# Fitting an antibody to an acidic patch on a bacterial VOC domain protein

The site on this bacterial VOC domain-containing protein posed an awkward chemical problem. It was mostly loop, rich in carboxylates and threonines, with a short helical stretch offering little more than two alanines and a tryptophan. A binder had to replace the water around those polar groups with worthwhile partners while finding some nonpolar surface to rest on.

Target sequence: MPVVGIGGVFFRARDPKALLQWYQSHLGIMTTDDYQWRQAAGPTVFMPFSETTDYFPADKPWMMNFRVTELDALLASLRAAGIDVTTDAAWDTPETGRFARIIDPEGNPVELWEPPAA

Starting antibody Fv: VH: QVQLTESGPGLVAPSQSLSITCTVSGFSLTQYNVHWVRQPPGKGLEWLVVITTTDKKFYNSALKSRLSISKDNSKSQVFLKMNSLQTDDTAMYYCARGDDMFYWGQGTTLTVSS VL: DIELTQSPATLSVTPGDSVSLSCRASQSVFFDLHWYQQKSHESPRLLIKYIFLRISGIPSRFSGSGSGTDFTLSINSVETEDFGMYFCQQDDSYPLTFGGGTKLEIK

The predicted pose of the binder on its target:
């Protein structure tokens, strides 16, 4: 199968350098000089939603979801940094794990996902 | 804290119109779709209508000619109207948040009786 | 419209029994089949979404299975708090529809 994974995510920013630093500082996304990020192995969800979905804002064609370990520790760190964290009982299942949402400095929704333990 | 609260007239005569309001808190109507569902006494659940975050509307096929829905995002209110009421429209009326319908109001009872 | 047929209409059991509640769709609803519980004088409560994804906080004795047109809600070792109504619901296509319900009652 020639397609073996997602090779990159490209998105527009008003201030790309400041936004990248924010992701590095708060989510630990550490890129090389050529913007490569070596992520841990694990599942990636590829799921189109109906255009009427309310799972994420209607004016956003995509929502980034990051796989996380130790979600509670990350949320505590984000809250200590003054970042509003949203959780919802409707999102979590034993089969799919736990979820939280934040908004980056440019208004992009970001979902944080802790999969169930193996 | 997510809450939905239905309010309506309680008792209405046949052939008149129903108007009920769902007042929401803890979320914005620009973020979540809102559904209406009714339940006649001792019977099952019947889905009525959804209004989406972008004001698209989808209706129960059998009731479409009698239903209308609107909302006021700034007041956090969703309005359901049903015309030409009959006694079999007697039911508990619920609003629910989101397409997963996880959060429900406590419901408001409508009795259609002369 | 997609019709959901639940059976049996009533299920009388003793606490500790294991039960299966059936929901059959008039056409395929793919994975868009969900289960709700409703106790007396309460609003419906979502138990399971997308056939088998149990909502956090719902006891593990509840599970869902099935595919396409035939779906099952299973309760392993029924507890007294489980008595009430159970509804399946599809959102594969508009209009959304519910099944007629199964009443789980004490024998």
């Amino acid at each position: 199968m020639p397609v073996v994974g997602i090779g990159g995510v490209f998105f527009r920013a008003r201030d790309p350098k400041a936004l990248l630093q924010w992701y590095q500082s708060h989510l630990g996304i550490m890129t090389t000089d050529d913007y490569q990020w070596r992520q841990a192995a694990g599942p990636t969800v590829f799921m189109p939603f109906s255009e009427t979905t309310d799972y994420f804002p209607a004016d956003k064609p995509w929502m980034m979801n990051f796989r996380v370990t130790e979600l509670d520790a990350l949320l505590a760190s984000l809250r200590a940094a003054g970042i509003d964290v949203t959780t919802d009982a409707a999102w979590d299942t034993p089969e799919t794990g736990r979820f939280a949402r934040i908004i980056d400095p440019e208004g992009n929704p970001v979902e944080l996902w802790e999969p169930p333990a193996a | 804290q997510v809450q939905l609260t239905e309010s309506g007239p309680g008792l209405v005569a046949p052939s008149q119109s129903l108007s009920i309001t769902c007042t929401v808190s803890g979320f914005s109507l620009t973020q979540y779709n809102v559904h209406w569902v009714r339940q006649p006494p001792g019977k099952g659940l019947e889905w009525l209508v959804v209004i989406t975050t972008t004001d698209k509307k989808f209706y129960n096929s059998a009731l479409k000619s009698r239903l209308s829905i609107s909302k006021d995002n700034s007041k956090s209110q969703v309005f359901l109207k049903m015309n030409s009421l009959q006694t079999d429209d007697t039911a508990m009326y619920y609003c629910a948040r989101g397409d997963d319908m996880f959060y429900w109001g406590q419901g408001t009872t409508l009795t259609v009786s002369s | 419209d997609i019709e959901l047929t639940q059976s049996p209409a009533t299920l009388s059991v003793t606490p500790g029994d294991s039960v299966s509640l059936s929901c059959r769709a008039s056409q395929s609803v793919f994975f868009d089949l969900h289960w709700y519980q409703q106790k007396s004088h309460e609003s419906p409560r979502l138990l399971i979404k997308y056939i088998f994804l149990r909502i956090s906080g719902i006891p593990s004795r509840f599970s869902g299975s099935g595919s396409g047109t035939d779906f099952t809600l299973s309760i392993n070792s029924v507890e007294t708090e489980d008595f009430g109504m159970y509804f399946c619901q599809q959102d594969d296509s508009y209009p959304l529809t519910f099944g007629g319900g199964t009443k789980l009652e004490i024998k």

Heavy chain (HC) and light chain (LC) residues are numbered sequentially along each chain. All structures and outcomes here came from computation, not from an assay.

In the starting model, HC N33, K56, F58 and D99 met the target loop from E51 to D54. HC R97, F102 and Y103 covered target D88 to A90, while LC K49, L53, R54 and S56 lay along target A90 to T96. Each mutant was built on the incumbent, the best design so far, and compared with it.

## 1. HC Q31D

HC Q31, in CDR-H1, only grazed target D54. The change to aspartate was predicted to stabilize the complex, and this mutant became the incumbent. HC D31 was just as peripheral, and an extra carboxylate near an acidic target was hardly an obvious benefit. The contacts did not explain the gain.

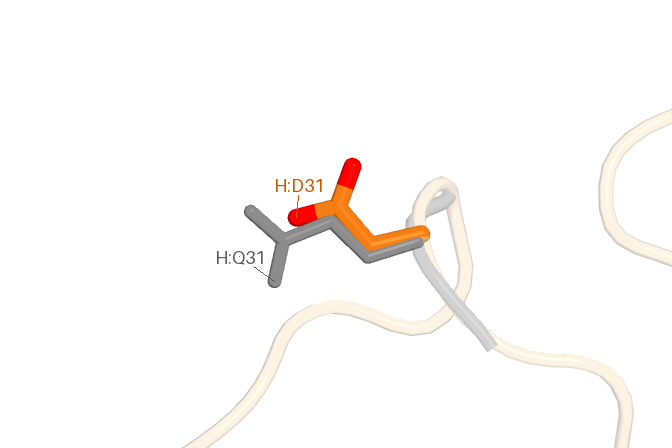
HC Q31D, with no target residue near enough to draw; close-ups show the old side chain in gray, the new one in orange and target residues in blue. Each close-up shows one of several predicted models, with close polar atoms joined by dashes; the text goes by what most predictions agree on, which may be fewer bonds.

## 2. LC R54Y

LC R54, in CDR-L2, made a backbone hydrogen bond to target E95. With tyrosine there, the modelled interface deteriorated sharply, and arginine stayed.

LC Y54 merely brushed target T93. The HC K56 salt bridge to target E51, the HC F102 contact with target A89 and the LC K49 hydrogen bond to target A90 all disappeared, while LC I51 and F52 reached target M47 and V45. Such scattered effects suggested that the whole Fv had shifted, perhaps for want of a positive charge beside this acidic loop.

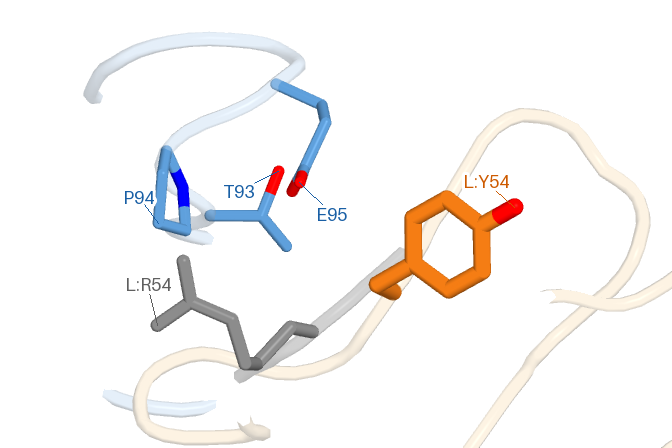
LC R54Y beside target T93, P94 and E95.

## 3. HC Y103D

HC Y103, in CDR-H3, both hydrogen-bonded to target D88 and lay against it. Aspartate came out behind in the prediction and was dropped. It held no steady contact, and new packing of HC D99 on target D54 did not compensate. The likely cost was trading a ring and a hydrogen-bond donor for a short acid ill suited to another carboxylate.

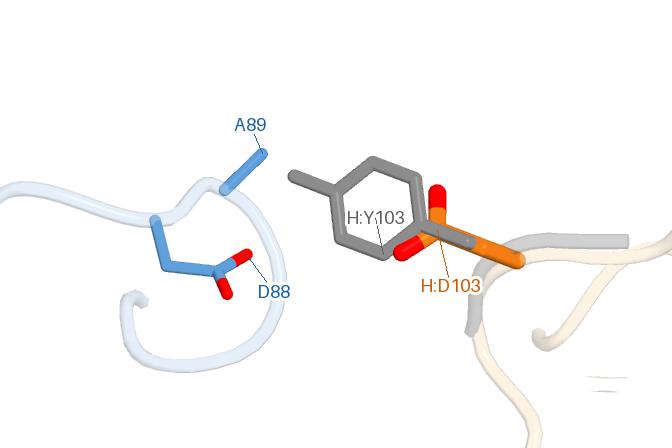
HC Y103D with target D88 and A89.

## 4. HC D100E/LC F52V

HC D100 in CDR-H3 skimmed target A90, and LC F52 in CDR-L2 skimmed target E95. The calculation was indifferent to the pair, so the incumbent stood. The longer acid and the smaller hydrophobe kept the same marginal contacts, suggesting that little depended on either at this stage.

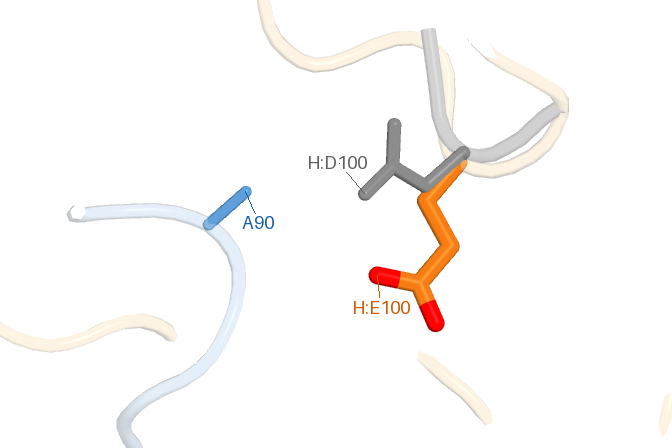
HC D100E next to target A90.

## 5. LC Y94L

LC Y94, in CDR-L3, made only glancing contact with target T52. Leucine was disfavored by the calculation and was not kept. It had no lasting contact with the target, so the reach or flat shape of the aromatic ring may have mattered more than its light touch implied.

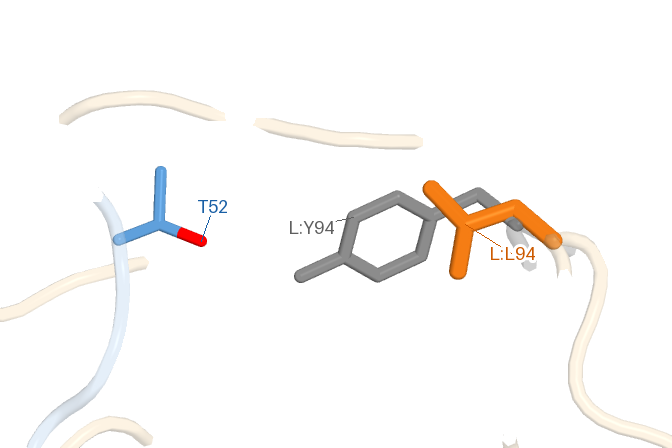
LC Y94L near target T52.

## 6. LC F52Y/I55M

Both changes fell in CDR-L2, where LC F52 grazed target E95 and LC I55 sat loosely by target A89, A90, D92 and T93. The modelled interface improved, and both were carried forward.

LC M55 now packed against target A90, while LC Y52 remained at the fringe of target E95. A flexible, unbranched methionine plausibly fitted the small alanine surface better than isoleucine had, but the two changes were not tested separately.

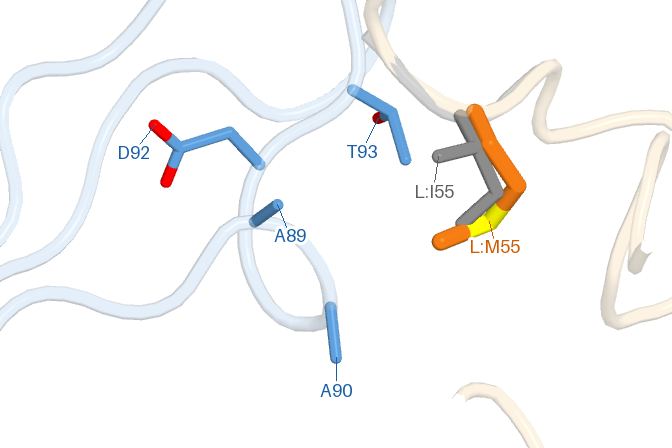
LC I55M with target A89, A90, D92 and T93.

## 7. HC R97Y

HC R97, at the base of CDR-H3, formed a salt bridge with target D88. Tyrosine was predicted to destabilize the complex severely, and the incumbent was retained. HC Y97 scarcely reached the aspartate, and no other loss of contact appeared. The simplest reading was that target D88 needed a positive partner, which a neutral phenol could not supply.

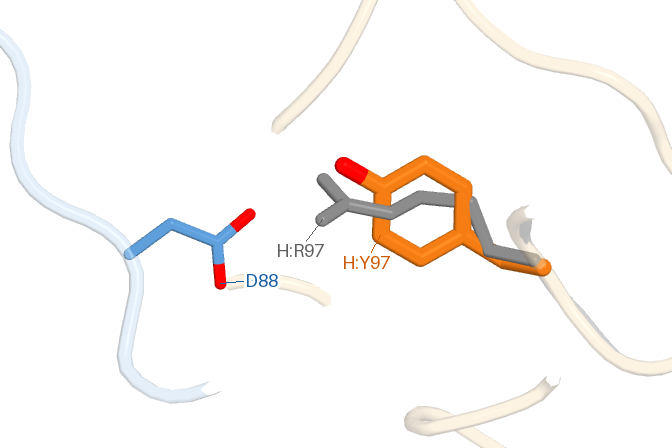
HC R97Y facing target D88.

## 8. HC M101L

HC M101 belonged to CDR-H3 but had no steady contact with the target. Leucine left the prediction essentially unchanged and was not adopted. It too stayed clear of the target, as one might expect for an exchange of similar hydrophobes away from the contact surface.

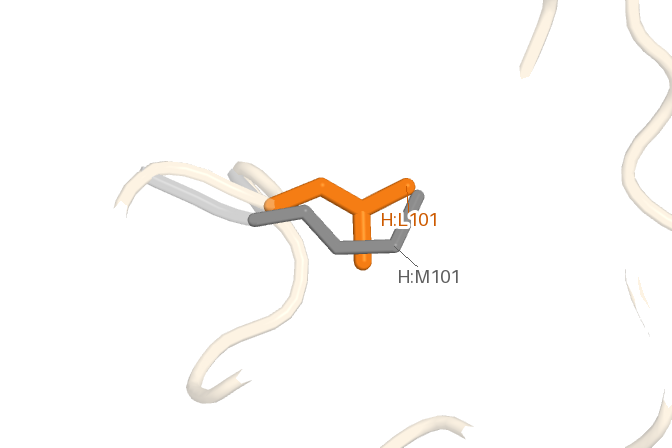
HC M101L, with no target residue close enough to draw.

## 9. HC Y32K/LC I51A/L96W

HC Y32, in CDR-H1, lightly touched target D54, D88 and W91. Neither LC I51 in CDR-L2 nor LC L96 in CDR-L3 made a persistent contact. The triple mutant was expected to be a stronger binder and took over as the incumbent.

HC K32 packed against target D54 and hydrogen-bonded to its backbone, and HC D99 also settled against that residue. LC A51 and W96 stayed off the target. A lysine between acidic residues was an appealing explanation, although no salt bridge appeared and the light-chain changes could have contributed indirectly.

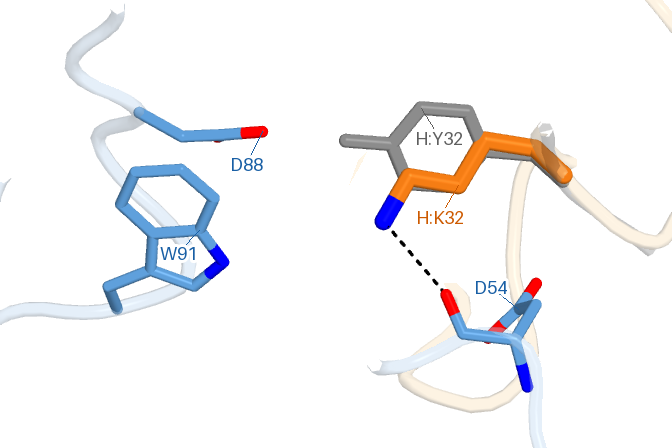
HC Y32K among target D54, D88 and W91.

## 10. HC F58Y/LC Y94F

HC F58, in CDR-H2, rested on target T52, to which LC Y94 by now made a hydrogen bond. Adding a hydroxyl to one ring and removing it from the other made no appreciable difference to the prediction, and neither change was kept.

HC Y58 preserved the packing, whereas LC F94 lost the hydrogen bond. Set beside the leucine result, this hinted that the ring at LC 94 counted for more than its hydroxyl.

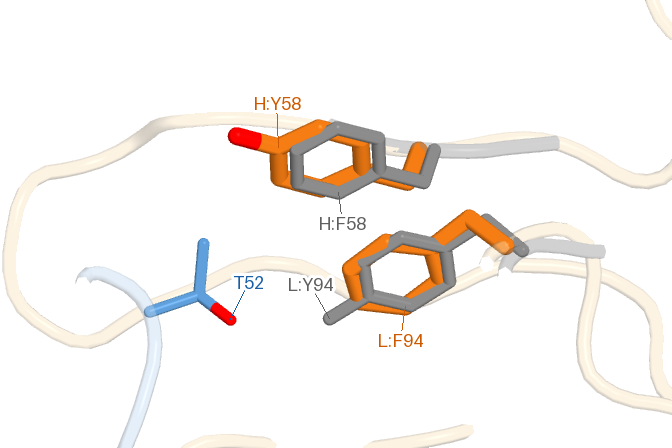
HC F58Y and LC Y94F around target T52.

## 11. HC D55S

HC D55, in CDR-H2, had no stable target contact. The serine mutant came out level in the prediction, leaving the incumbent in place. HC S55 made no contact either, and elsewhere LC S56 stopped packing on target D92. Removing a negative charge evidently offered little at a position that did not engage the target.

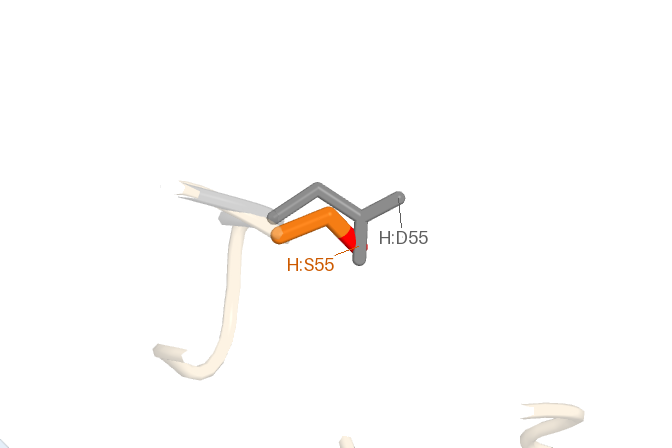
HC D55S, with no target residue within drawing range.

## 12. HC V34I/D55S/F58Y

Of these three residues, only HC F58 lay against the target, at T52; HC V34 in CDR-H1 and HC D55 had no steady contacts. The combination was neither favored nor disfavored by the calculation and was set aside.

HC Y58 still covered target T52, and the other two remained out of contact. HC K32 lost its hydrogen bond to the target D54 backbone, which cautioned against crediting that bond alone for the gain in mutant 9.

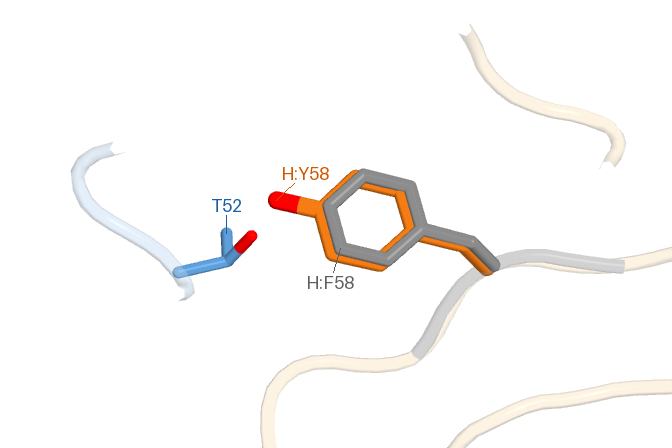
HC F58Y against target T52.

## 13. HC F58Y/LC F31L

Here the change at HC F58, the ring on target T52, was paired with one at LC F31, a CDR-L1 residue without steady target contact. The modelled interface was about as good as before, and the incumbent remained. Tyrosine took over the same packing and leucine found no partner, so the target probably saw much the same surface.

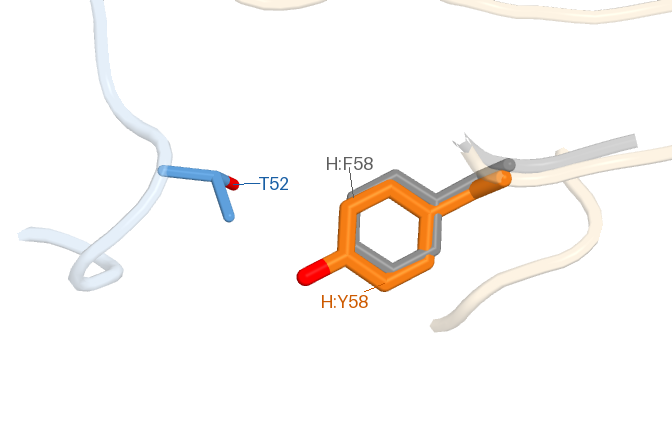
HC F58Y alongside target T52.

## 14. LC F31L

The change at the noncontacting LC F31 was next made alone. Predicted stability again held steady, and phenylalanine stayed. LC L31 did not engage the target, supporting the view that this ring contributed little to recognition.

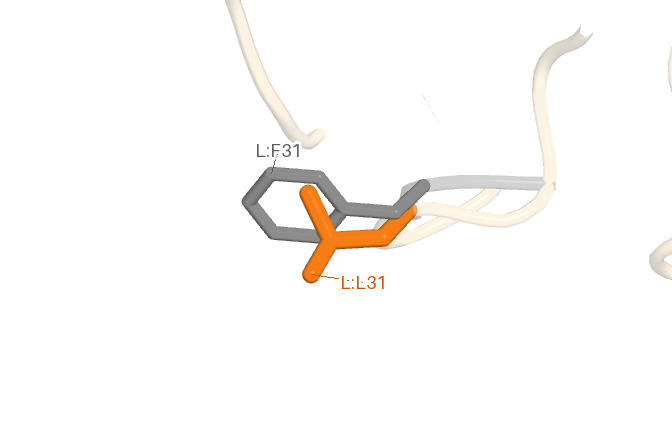
LC F31L, with no target residue near enough to show.

## 15. HC D99G/LC R54M/Y94R

HC D99, in CDR-H3, packed on target D54 and made a backbone hydrogen bond to it, despite their like charges. LC R54 now only brushed target T93 and P94, and LC Y94 hydrogen-bonded to target T52. This mutant was expected to be a much weaker binder and was discarded.

HC G99 and LC R94 lost those hydrogen bonds and barely met their former partners, while LC M54 skimmed target T93 to E95. LC S56 also lost its backbone hydrogen bond and packing with target D92. Glycine may have loosened CDR-H3, but replacing LC R54 or the LC 94 ring had each been costly before, so no single change could be blamed.

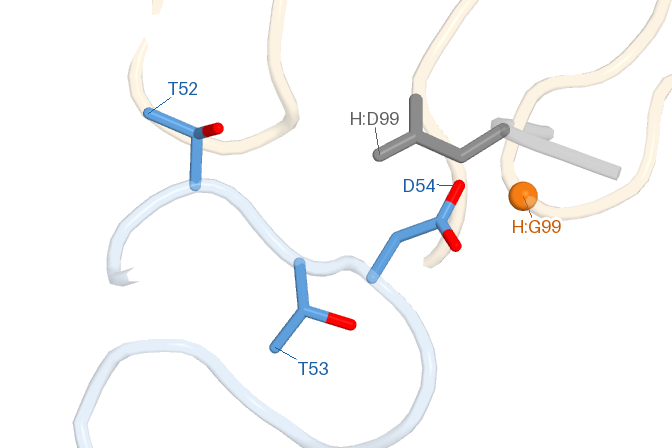
HC D99G with target T52, T53 and D54.

## 16. HC F58L/F102Y/LC Y52E

All three rings were packed against the target: HC F58 on T52, HC F102 of CDR-H3 on A89 and A90, and by this point LC Y52 on E95. The mutant finished roughly even in the prediction and was not carried forward.

HC Y102 kept both alanine contacts, but HC L58 lost touch with the target and LC E52 put a like charge near target E95. HC Y103 and LC S56 stopped packing on target D88 and D92, respectively. HC K56 gained packing on target T52, perhaps a partial offset, though the contacts did not really explain such tolerance.

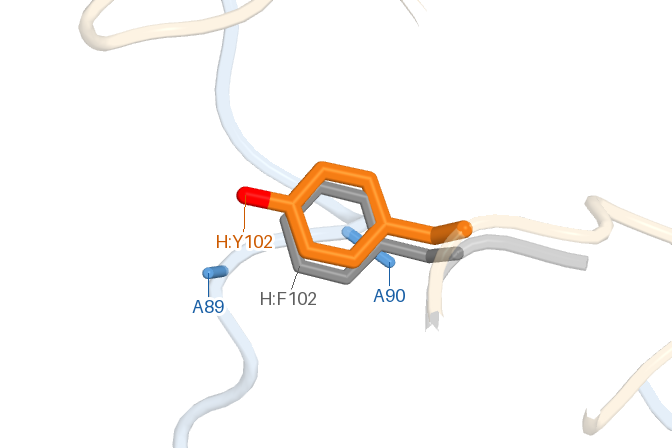
HC F102Y over target A89 and A90.

## 17. HC F58Y

This time HC F58, still resting on target T52, was changed on its own. The calculation showed no real preference, and the incumbent was kept. HC Y58 packed on the same threonine, and its hydroxyl apparently added nothing useful.

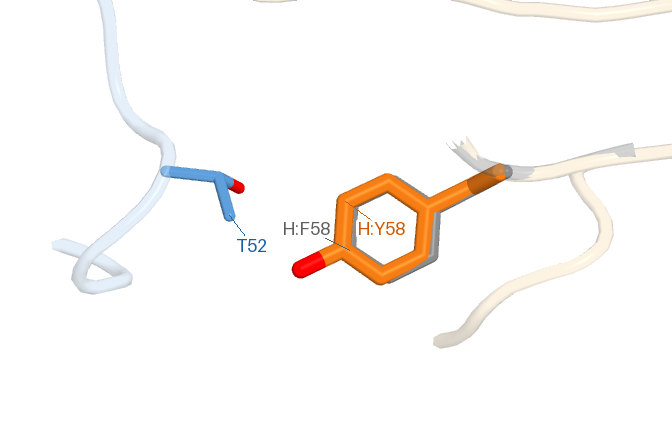
HC F58Y and its neighbor, target T52.

## What the target wants from a binder

The best design was mutant 9, carrying HC Q31D/Y32K and LC I51A/F52Y/I55M/L96W. It came out far ahead of the start in the prediction, although its modelled interface was only moderately confident and real binding remained unknown.

Final sequence: VH: QVQLTESGPGLVAPSQSLSITCTVSGFSLTDKNVHWVRQPPGKGLEWLVVITTTDKKFYNSALKSRLSISKDNSKSQVFLKMNSLQTDDTAMYYCARGDDMFYWGQGTTLTVSS VL: DIELTQSPATLSVTPGDSVSLSCRASQSVFFDLHWYQQKSHESPRLLIKYAYLRMSGIPSRFSGSGSGTDFTLSINSVETEDFGMYFCQQDDSYPWTFGGGTKLEIK

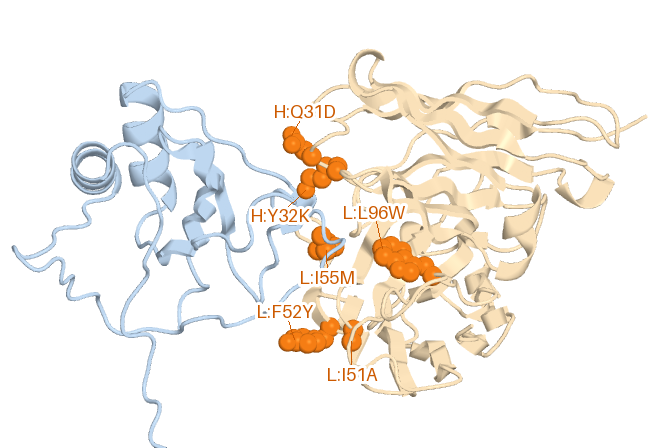
The whole final complex, with the target in pale blue, the binder in pale orange and side chains that differ from the start as orange spheres.

The predictions most clearly favored keeping arginine at HC 97 and a hydrogen-bonding ring at HC 103, both serving target D88. They also favored arginine at LC 54, despite its sparse final contacts, and an aromatic residue at LC 94 beside target T52.

Target D54 was held by HC K32, N33 and D99 through packing and hydrogen bonds involving backbone. The alanine patch suited nonpolar packing from LC M55 and a ring at HC 102. The benefit of HC K32 and LC M55 was inferred from combined changes, and that of HC D31 was unexplained. HC K56 paired with target E51, LC K49 and S56 bonded to the target backbone at A90 and D92, and LC L53 covered target E95 and T96, but none of these four was varied.

HC 55, 58 and 101 and LC 31 and 52 tolerated the changes tried. The predictions argued against removing either arginine, putting an acid opposite target D88, or giving up the ring at LC 94. Overall, they favored positive charges and hydrogen-bond donors placed close to the acidic residues, with nonpolar side chains seated on the alanines.